The starting design is an antibody Fv that sits across a strand face and neighbouring loops of the Ig-like V-type domain of chicken V-set and immunoglobulin domain-containing protein 1.

Target: VVVTVPEKTVNVKTGGNATLLCTYTSSQPLGNFFIQWSFYSAKESQLHTIYYYSEGQSYSYGEFKDRITAATSPGNASITISNMQPSDTGSYTCEVFSPQDDAGQSQKSVIVNVL

Starting design: VH: EVQLVQSGAEVKKPGSSVKVSCKASGGIFILATFSWVRQAPGQGLEWMGVIYPVLDYANYAQKFQGRVTITADESTSTAYMELSSLRSEDTAVYYCARALTESILDTALGYWGQGTLVTVSS VL: NFMLTQPHSVSESPGKTVTISCTRSSGDIGNYDVQWYQQRPGSAPTTVIYDDNKRPSGVPDRFSGSIDSSSNSASLTISGLKTEDEADYYCQSRANSYVIYVFGGGTKLTVL

A model of the two together, with the target as the first chain:
């Protein structure tokens, strides 16, 4: 699976919404597959799962619970995060995985700056 | 913090099966990947397979294809490894290991269970 | 698939530096993250290096990892060698597939 993130940096104001664009392509029809977004806080130097999608179900976690709206169309793994705060500044990684097509660059990152 | 606690030592006869459990605490179980790694006495580490609970998908080292089954139960946060048609050379310590991060592409085995000694003797 | 080849044993004196190699038989080692594990006798393995050169919390900075693309190898370097560093050391990496892992054969480090 090949993941593409066209906007590598997103700048938003405190209280605004951030749209993190992520699309994916596969050389084969995907069977079971998985989309994950994770957040790496520069302040805490820790990786946190914020969102995942599998088998028609989606979940969001931690400080991002109820703040994530995800794209629903095939080939689109984009998310919008509402009410951005300065503590949300950091790196966000989109990962798409399928056992049927597990070659290629299956993850890409977006730098988000909350001003 | 992530912790892995395995089931106790077992003594088995040749031709039987063993099922070892690995209870995980900490982190998000469904997003973790788990590997099983064995070590025969005086020998090195041998990777047996990996499971992705979120996908209900496991893959096995070719050596163990047809004899090993790796499963996961989210409701109890427990991974399992079952090895069938046991022989004396299957005598080993069996470790479960979890990926260091919850990234599904993480291949670093950051957390290890205490090991389970399985002895196969007649 | 591929193999990871390590020396069977290495030895060095306290206070000195030792390097343990891990050579990949096929595929460019720079494309596949390398992990290093320490195993003391009677204990489970522990991670000392992940993602080629990163240390987990609690691992001393005298442990370092590196990649040499020209020899298609990874190296674990332990400086300021201590007697408690006497252990078996394993490298590990993946195949081109994320669902296939391989360990090196292991290296016994003796501190004399």
């Amino acid at each position: 699976v090949v993941v593409t993130v066209p906007e590598k940096t997103v700048n938003v104001k405190t209280g605004g919404n951030a749209t993190l664009l992520c699309t994916y392509t596969s050389s084969q029809p995907l069977g079971n597959f998985f989309i994950q977004w994770s957040f790496y806080s520069a302040k805490e130097s820790q990786l946190h799962t914020i969102y995942y999608y599998s088998e028609g179900q989606s979940y969001s976690y931690g400080e991002f619970k109820d703040r994530i709206t995800a794209a629903t169309s095939p080939g689109n793994a984009s998310i919008t995060i509402s009410n951005m705060q300065p503590s949300d500044t950091g790196s966000y990684t989109c990962e798409v995985f399928s056992p049927q097509d597990d070659a290629g660059q299956s993850q890409k990152s977006v730098i988000v700056n909350v001003l | 913090e992530v912790q892995l606690v395995q089931s106790g030592a077992e003594v088995k006869k040749p031709g039987s099966s063993v099922k070892v459990s690995c209870k995980a605490s900490g982190g998000i179980f469904i997003l973790a990947t788990f590997s099983w790694v064995r070590q025969a006495p005086g020998q090195g580490l041998e990777w047996m397979g990996v499971i992705y609970p979120v996908l209900d998908y496991a893959n096995y080292a070719q050596k163990f294809q047809g004899r090993v089954t790796i499963t996961a139960d989210e409701s109890t946060s427990t991974a399992y490894m079952e090895l069938s048609s046991l022989r004396s050379e299957d005598t080993a310590v069996y470790y479960c290991a979890r990926a260091l991060t919850e990234s599904i592409l993480d291949t670093a085995l950051g957390y290890w269970g205490q090991g389970t000694l399985v002895t196969v003797s007649s | 698939n591929f193999m990871l080849t390590q020396p069977h044993s290495v030895s060095e004196s306290p206070g000195k530096t030792v390097t343990i190699s891990c050579t990949r038989s096929s595929g460019d080692i720079g494309n596949y993250d390398v992990q290093w594990y320490q195993q003391r006798p009677g204990s489970a393995p522990t991670t000392v290096i992940y993602d080629d050169n990163k240390r987990p919390s609690g691992v001393p900075d005298r442990f370092s990892g590196s990649i040499d693309s020209s020899s298609n190898s990874a190296s674990l370097t332990i400086s300021g060698l201590k007697t408690e560093d006497e252990a078996d050391y394993y490298c590990q990496s993946r195949a081109n597939s994320y669902v296939i892992y391989v360990f090196g054969g292991g290296t016994k480090l003796t501190v004399l």

All structures here are predicted, and every outcome is computed from them rather than measured. Antibody residues are marked HC (heavy chain) or LC (light chain) and numbered sequentially along each chain; unmarked residues are the target's.

The heavy chain makes most of the contact. HC Leu31, HC Val54, HC Leu55 and HC Ile104 cover an aromatic patch formed by the target's Phe34, Tyr52 and Phe97. HC Ser103 hydrogen-bonds to Glu95, and LC Ser97 to Asp102.

Problem: What does HC Y57E + LC Y98H do to binding?

Solution: It is predicted to impair binding. HC Glu57 still rests on Pro99, while LC His98 gains a backbone hydrogen bond to Asp102, which the tyrosine only grazed. These contacts don't explain the loss, and the start remains the working design.

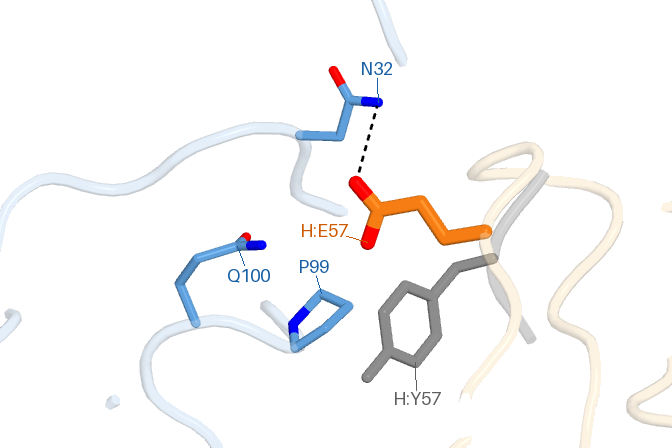
HC Y57E near target Asn32, Pro99 and Gln100, with the old side chain gray, the new one orange and target residues blue. Each close-up shows one of several predicted models, with close polar atoms joined by dashes; the text goes by what most predictions agree on, which may be fewer bonds.

Problem: What's the likely effect of HC Y57F?

Solution: No real change is predicted. Either ring lies against Pro99, suggesting that the hydroxyl adds little at this CDR-H2 position. The tyrosine stays.

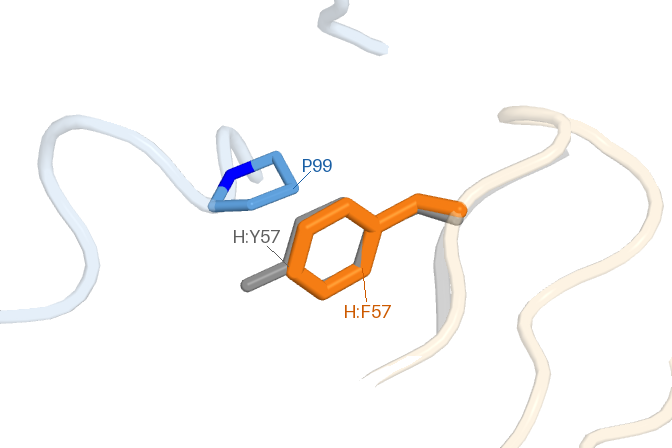
HC Y57F beside target Pro99.

Problem: How would you categorise HC L55N + HC Y57L?

Solution: Strongly affinity-reducing, by prediction. HC Leu55 had nestled among Asn32, Phe33, Phe34, Phe97 and Pro99, and the variant cannot be placed reliably. A polar amide may suit that greasy patch poorly, though losing the ring against Pro99 could also matter. Neither change is kept.

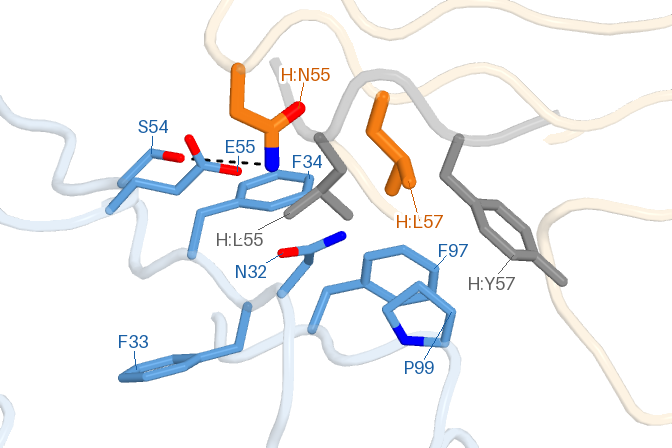
HC L55N + HC Y57L with target Asn32, Phe33, Phe34, Phe97 and Pro99.

Problem: What does HC I28L + HC L31W do to binding?

Solution: It enhances predicted binding. In CDR-H1, HC Trp31 keeps Thr49 and Tyr52 but trades Phe34 for Tyr61, which HC residue 28 releases. The broad indole may bridge the tyrosines well, and CDR-H3 gains hydrogen bonds, but this step isolates neither change. Both enter the working design.

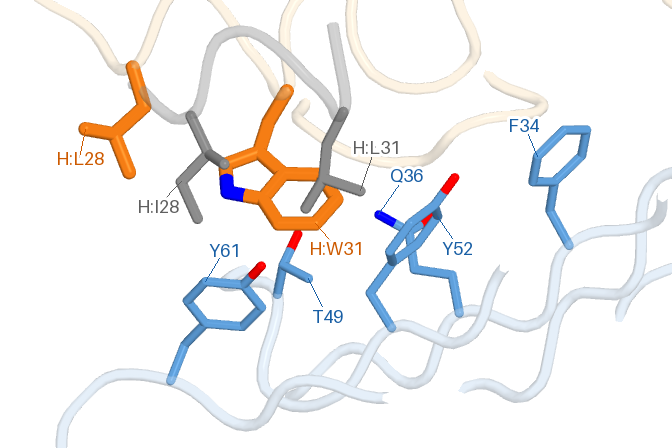
HC I28L + HC L31W with target Phe34, Thr49, Tyr52 and Tyr61.

Problem: What's the likely effect of LC Y98F?

Solution: A large loss in binding is expected. In the working design, this CDR-L3 tyrosine now lies against Ala103 and Ser106 and hydrogen-bonds to the backbone of Gly104 and Ser106. Phenylalanine keeps the packing and a backbone bond with Asp102, but loses the side-chain bonds. The hydroxyl appears to anchor this target loop, and it stays.

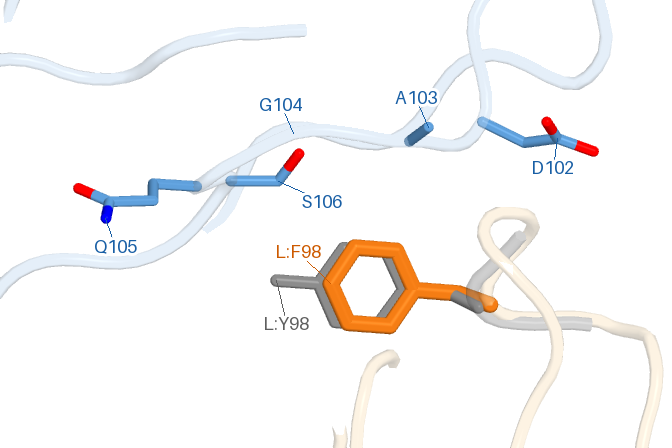
LC Y98F beside the target loop from Asp102 to Ser106.

Problem: How would you categorise HC T101R + LC S97R?

Solution: Strongly affinity-reducing in the model. HC Arg101 gives up the threonine's contact with Leu47, while LC Arg97 turns a hydrogen bond to Asp102 into a salt bridge. The antibody shifts, and HC Trp31 leaves Thr49 and Tyr61. Fitting the long side chains may cost more than the charge pair returns, and both are dropped.

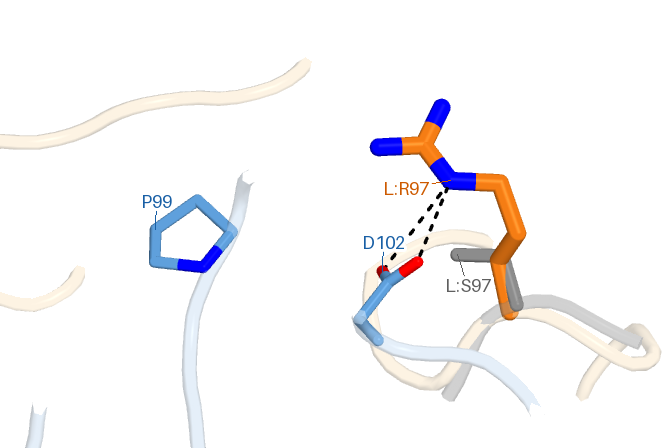
LC S97R near target Pro99 and Asp102.

Problem: What does HC L55I + HC S103D do to binding?

Solution: It severely impairs predicted binding, leaving no dependable bound structure. HC Ser103 had bonded to Glu95, which an aspartate could repel. Isoleucine also branches closer to the backbone than leucine and may fit Phe34 and Phe97 less well. The pair is set aside.

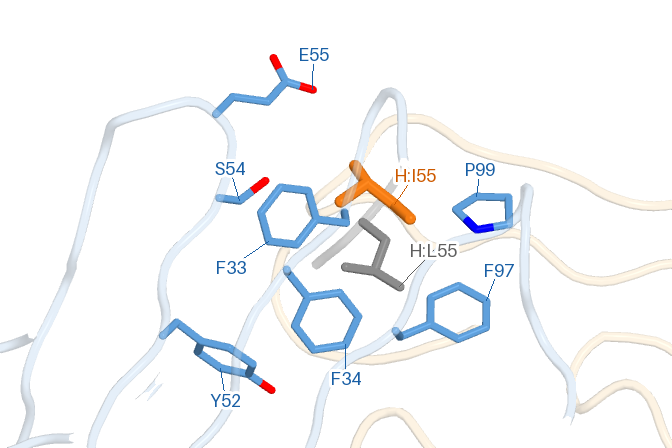
HC L55I among target Phe33, Phe34, Tyr52 and Phe97.

Problem: What's the likely effect of HC W31Y + HC L105R?

Solution: A large predicted loss, with the antibody's placement uncertain. HC Leu105 had fitted against Glu95, Phe97, Ser106 and Gln107, a niche that may not accommodate arginine despite the nearby acid. Tyrosine may also span Thr49, Tyr52 and Tyr61 less well than tryptophan. The working design stands.

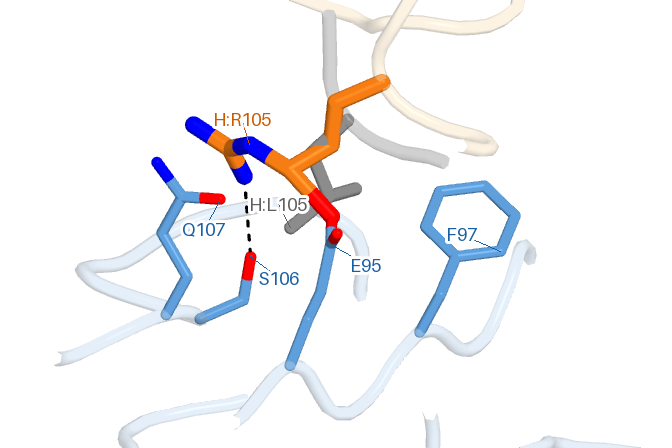
HC L105R with target Glu95, Phe97, Ser106 and Gln107.

Problem: How would you categorise LC V99T?

Solution: Affinity-enhancing, by prediction. Valine touched Phe97 and Asp102. Threonine, nearly the same shape, holds on to Phe97 and hydrogen-bonds to Asp102. Its methyl and hydroxyl seem well matched to this border between a ring and a charge, and the change carries forward.

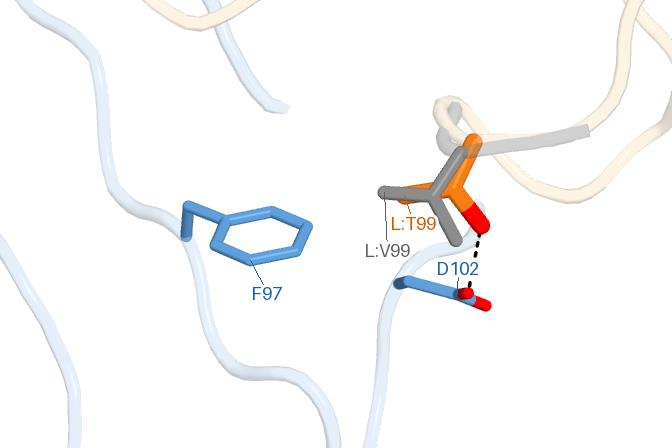
LC V99T with target Phe97 and Asp102.

Problem: What does HC W31L + LC Y98G do to binding?

Solution: It is predicted to impair binding sharply. HC Leu31 trades Tyr61 back for Phe34, and HC Leu28 picks up Tyr61. LC Gly98 merely brushes Asp102, losing the tyrosine's bonds to that residue and Ser106. The lost loop anchor is a plausible cause, and neither change is kept.

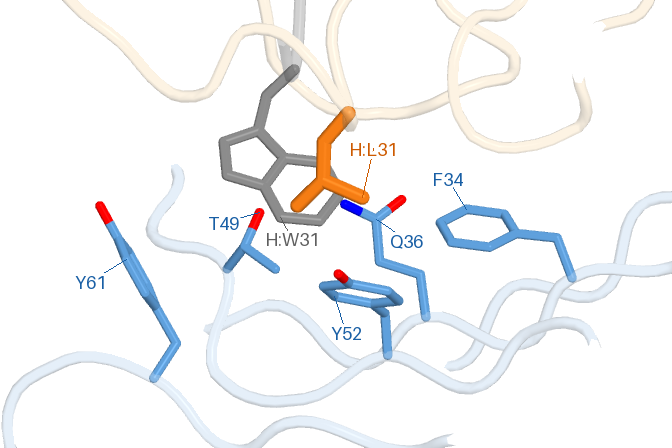
HC W31L with target Phe34, Thr49, Tyr52 and Tyr61.

Problem: What's the likely effect of HC W31L + LC N96E?

Solution: A gain in binding is predicted. HC Leu31 again takes Phe34 and leaves Tyr61 to HC Leu28, while HC Val54 and HC Ile104 also close on Phe34. LC Glu96, like the asparagine, only skims Asp102, Ala103 and Gly104, so the contacts don't settle which change helps. Both join the working design, and the comparison points to glycine as the previous step's liability.

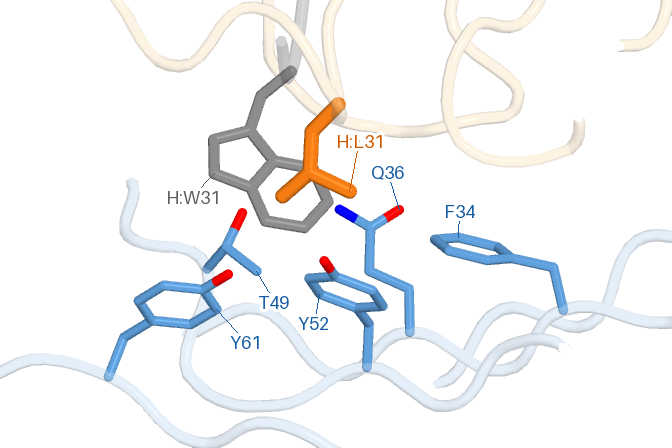
HC W31L among target Phe34, Gln36, Thr49, Tyr52 and Tyr61.

Problem: How would you categorise HC I104K?

Solution: Roughly affinity-neutral in the model. Lysine still lies on Phe34 and Phe97, while the backbone hydrogen bond moves from Gln36 to Glu95. Its hydrocarbon stem probably stands in for isoleucine, which the working design retains.

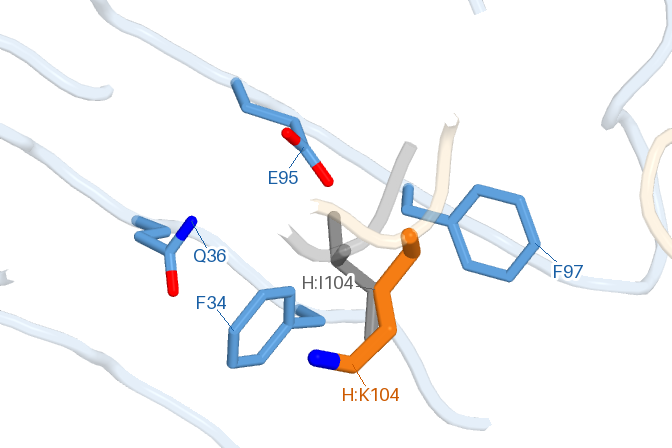
HC I104K with target Phe34, Gln36, Glu95 and Phe97.

Problem: What does HC V54Q + LC E96M do to binding?

Solution: It greatly impairs computed binding. HC Gln54 keeps valine's contacts with Phe34 and Tyr52 and adds a backbone bond to Ser54, while LC Met96 stays peripheral. Those contacts don't explain the drop, although HC Ile104 and LC Tyr98 lose backbone bonds elsewhere. The pair is dropped.

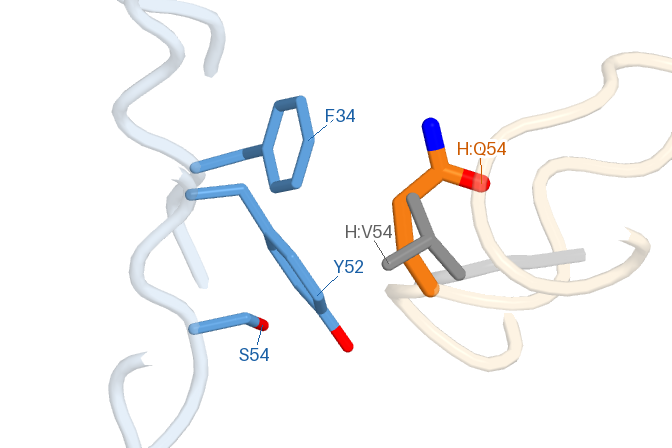
HC V54Q near target Phe34, Tyr52 and Ser54.

Problem: What's the likely effect of HC I104H + HC L105K?

Solution: A loss in binding is expected. HC His104 still meets Phe34 and Phe97, but HC Lys105 exchanges all of leucine's packing for a hydrogen bond to the Gly104 backbone. That vacated niche may be the main cost. Neither change carries forward.

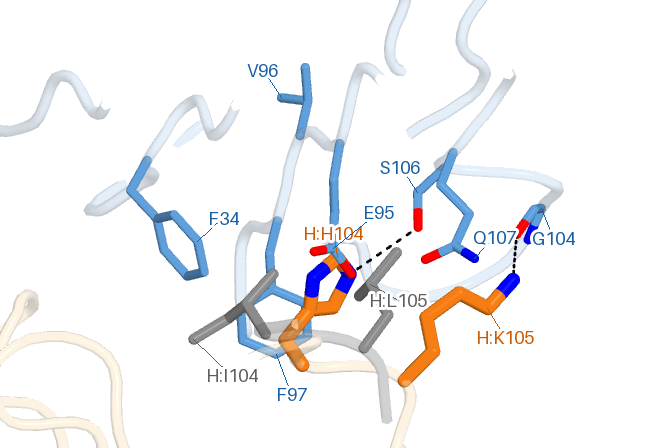
HC I104H + HC L105K with target Phe34, Glu95, Phe97, Gly104 and Gln107.

Problem: How would you categorise HC T101Y + LC T99Y?

Solution: Strongly affinity-reducing, as modelled. HC Tyr101 keeps Leu47, while LC Tyr99 reaches Pro99 but forfeits threonine's hydrogen bond to Asp102. Neighbouring LC Tyr98 loses its backbone bond there too, suggesting that the extra bulk unsettles CDR-L3. Both threonines stay.

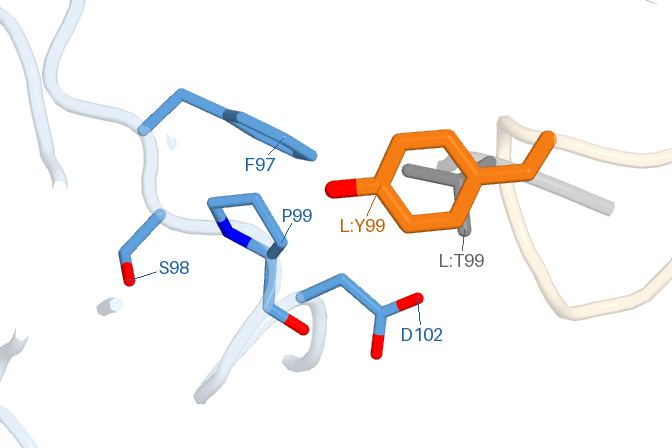
LC T99Y beside target Phe97, Ser98, Pro99 and Asp102.

Problem: What does HC L105G + LC T99G do to binding?

Solution: It is predicted to impair binding severely. HC Gly105 offers only a backbone bond to Glu95 in place of leucine's packing, and LC Gly99 lets go of Phe97 and Asp102. LC Ser97 and LC Tyr98 also lose their bonds to Asp102. Missing side chains and looser loops could both contribute, and the working design stands.

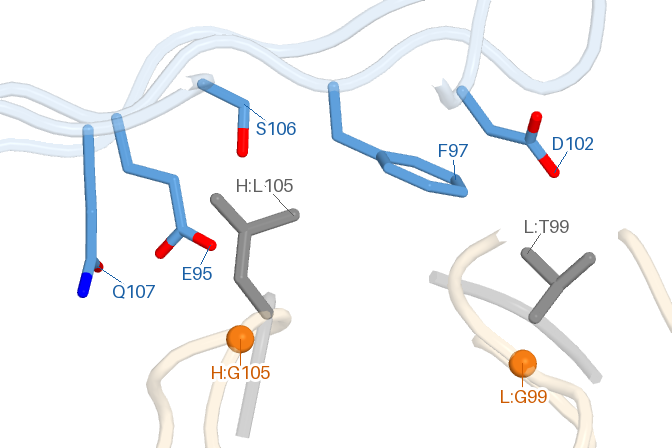
HC L105G + LC T99G with target Glu95, Phe97, Asp102, Ser106 and Gln107.

The best design in the series differs from the start by HC I28L + LC N96E + LC V99T. It is predicted to bind far better, with a confidently modelled interface.

Final design: VH: EVQLVQSGAEVKKPGSSVKVSCKASGGLFILATFSWVRQAPGQGLEWMGVIYPVLDYANYAQKFQGRVTITADESTSTAYMELSSLRSEDTAVYYCARALTESILDTALGYWGQGTLVTVSS VL: NFMLTQPHSVSESPGKTVTISCTRSSGDIGNYDVQWYQQRPGSAPTTVIYDDNKRPSGVPDRFSGSIDSSSNSASLTISGLKTEDEADYYCQSRAESYTIYVFGGGTKLTVL

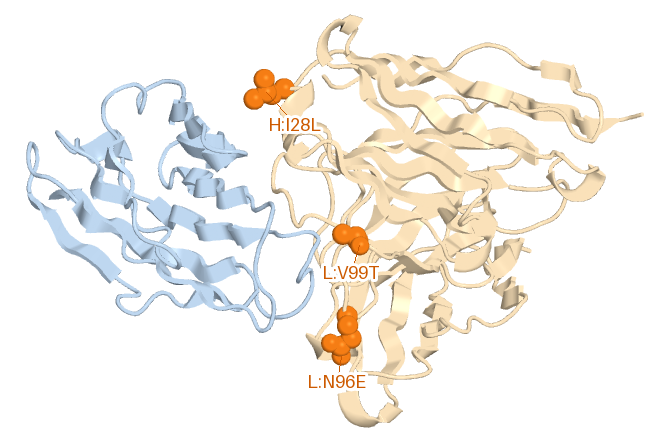
The whole final complex, with the target pale blue, the binder pale orange and side chains that differ from the start as orange spheres.

So what does this target want? On its aromatic face, the predictions favor moderately sized hydrophobic side chains: HC Leu28 on Tyr61, HC Leu31 and HC Val54 on Phe34 and Tyr52, HC Leu55 and HC Ile104 on Phe34 and Phe97, and HC Leu105 between Phe97 and Gln107. There is some latitude, with tryptophan workable at HC 31, phenylalanine at HC 57 and lysine at HC 104.

Along the polar edge, they favor hydroxyls: HC Ser103 for Glu95, LC Ser97 and LC Thr99 for Asp102, and LC Tyr98 for the backbone of Gly104 and Ser106. The clearest thing to avoid is removing that tyrosine's hydroxyl. Paired changes also argue, less directly, against glycine at contact positions, a polar residue at HC 55, an acid facing Glu95, a positive charge at HC 105, and bulky replacements for the small residues around Asp102.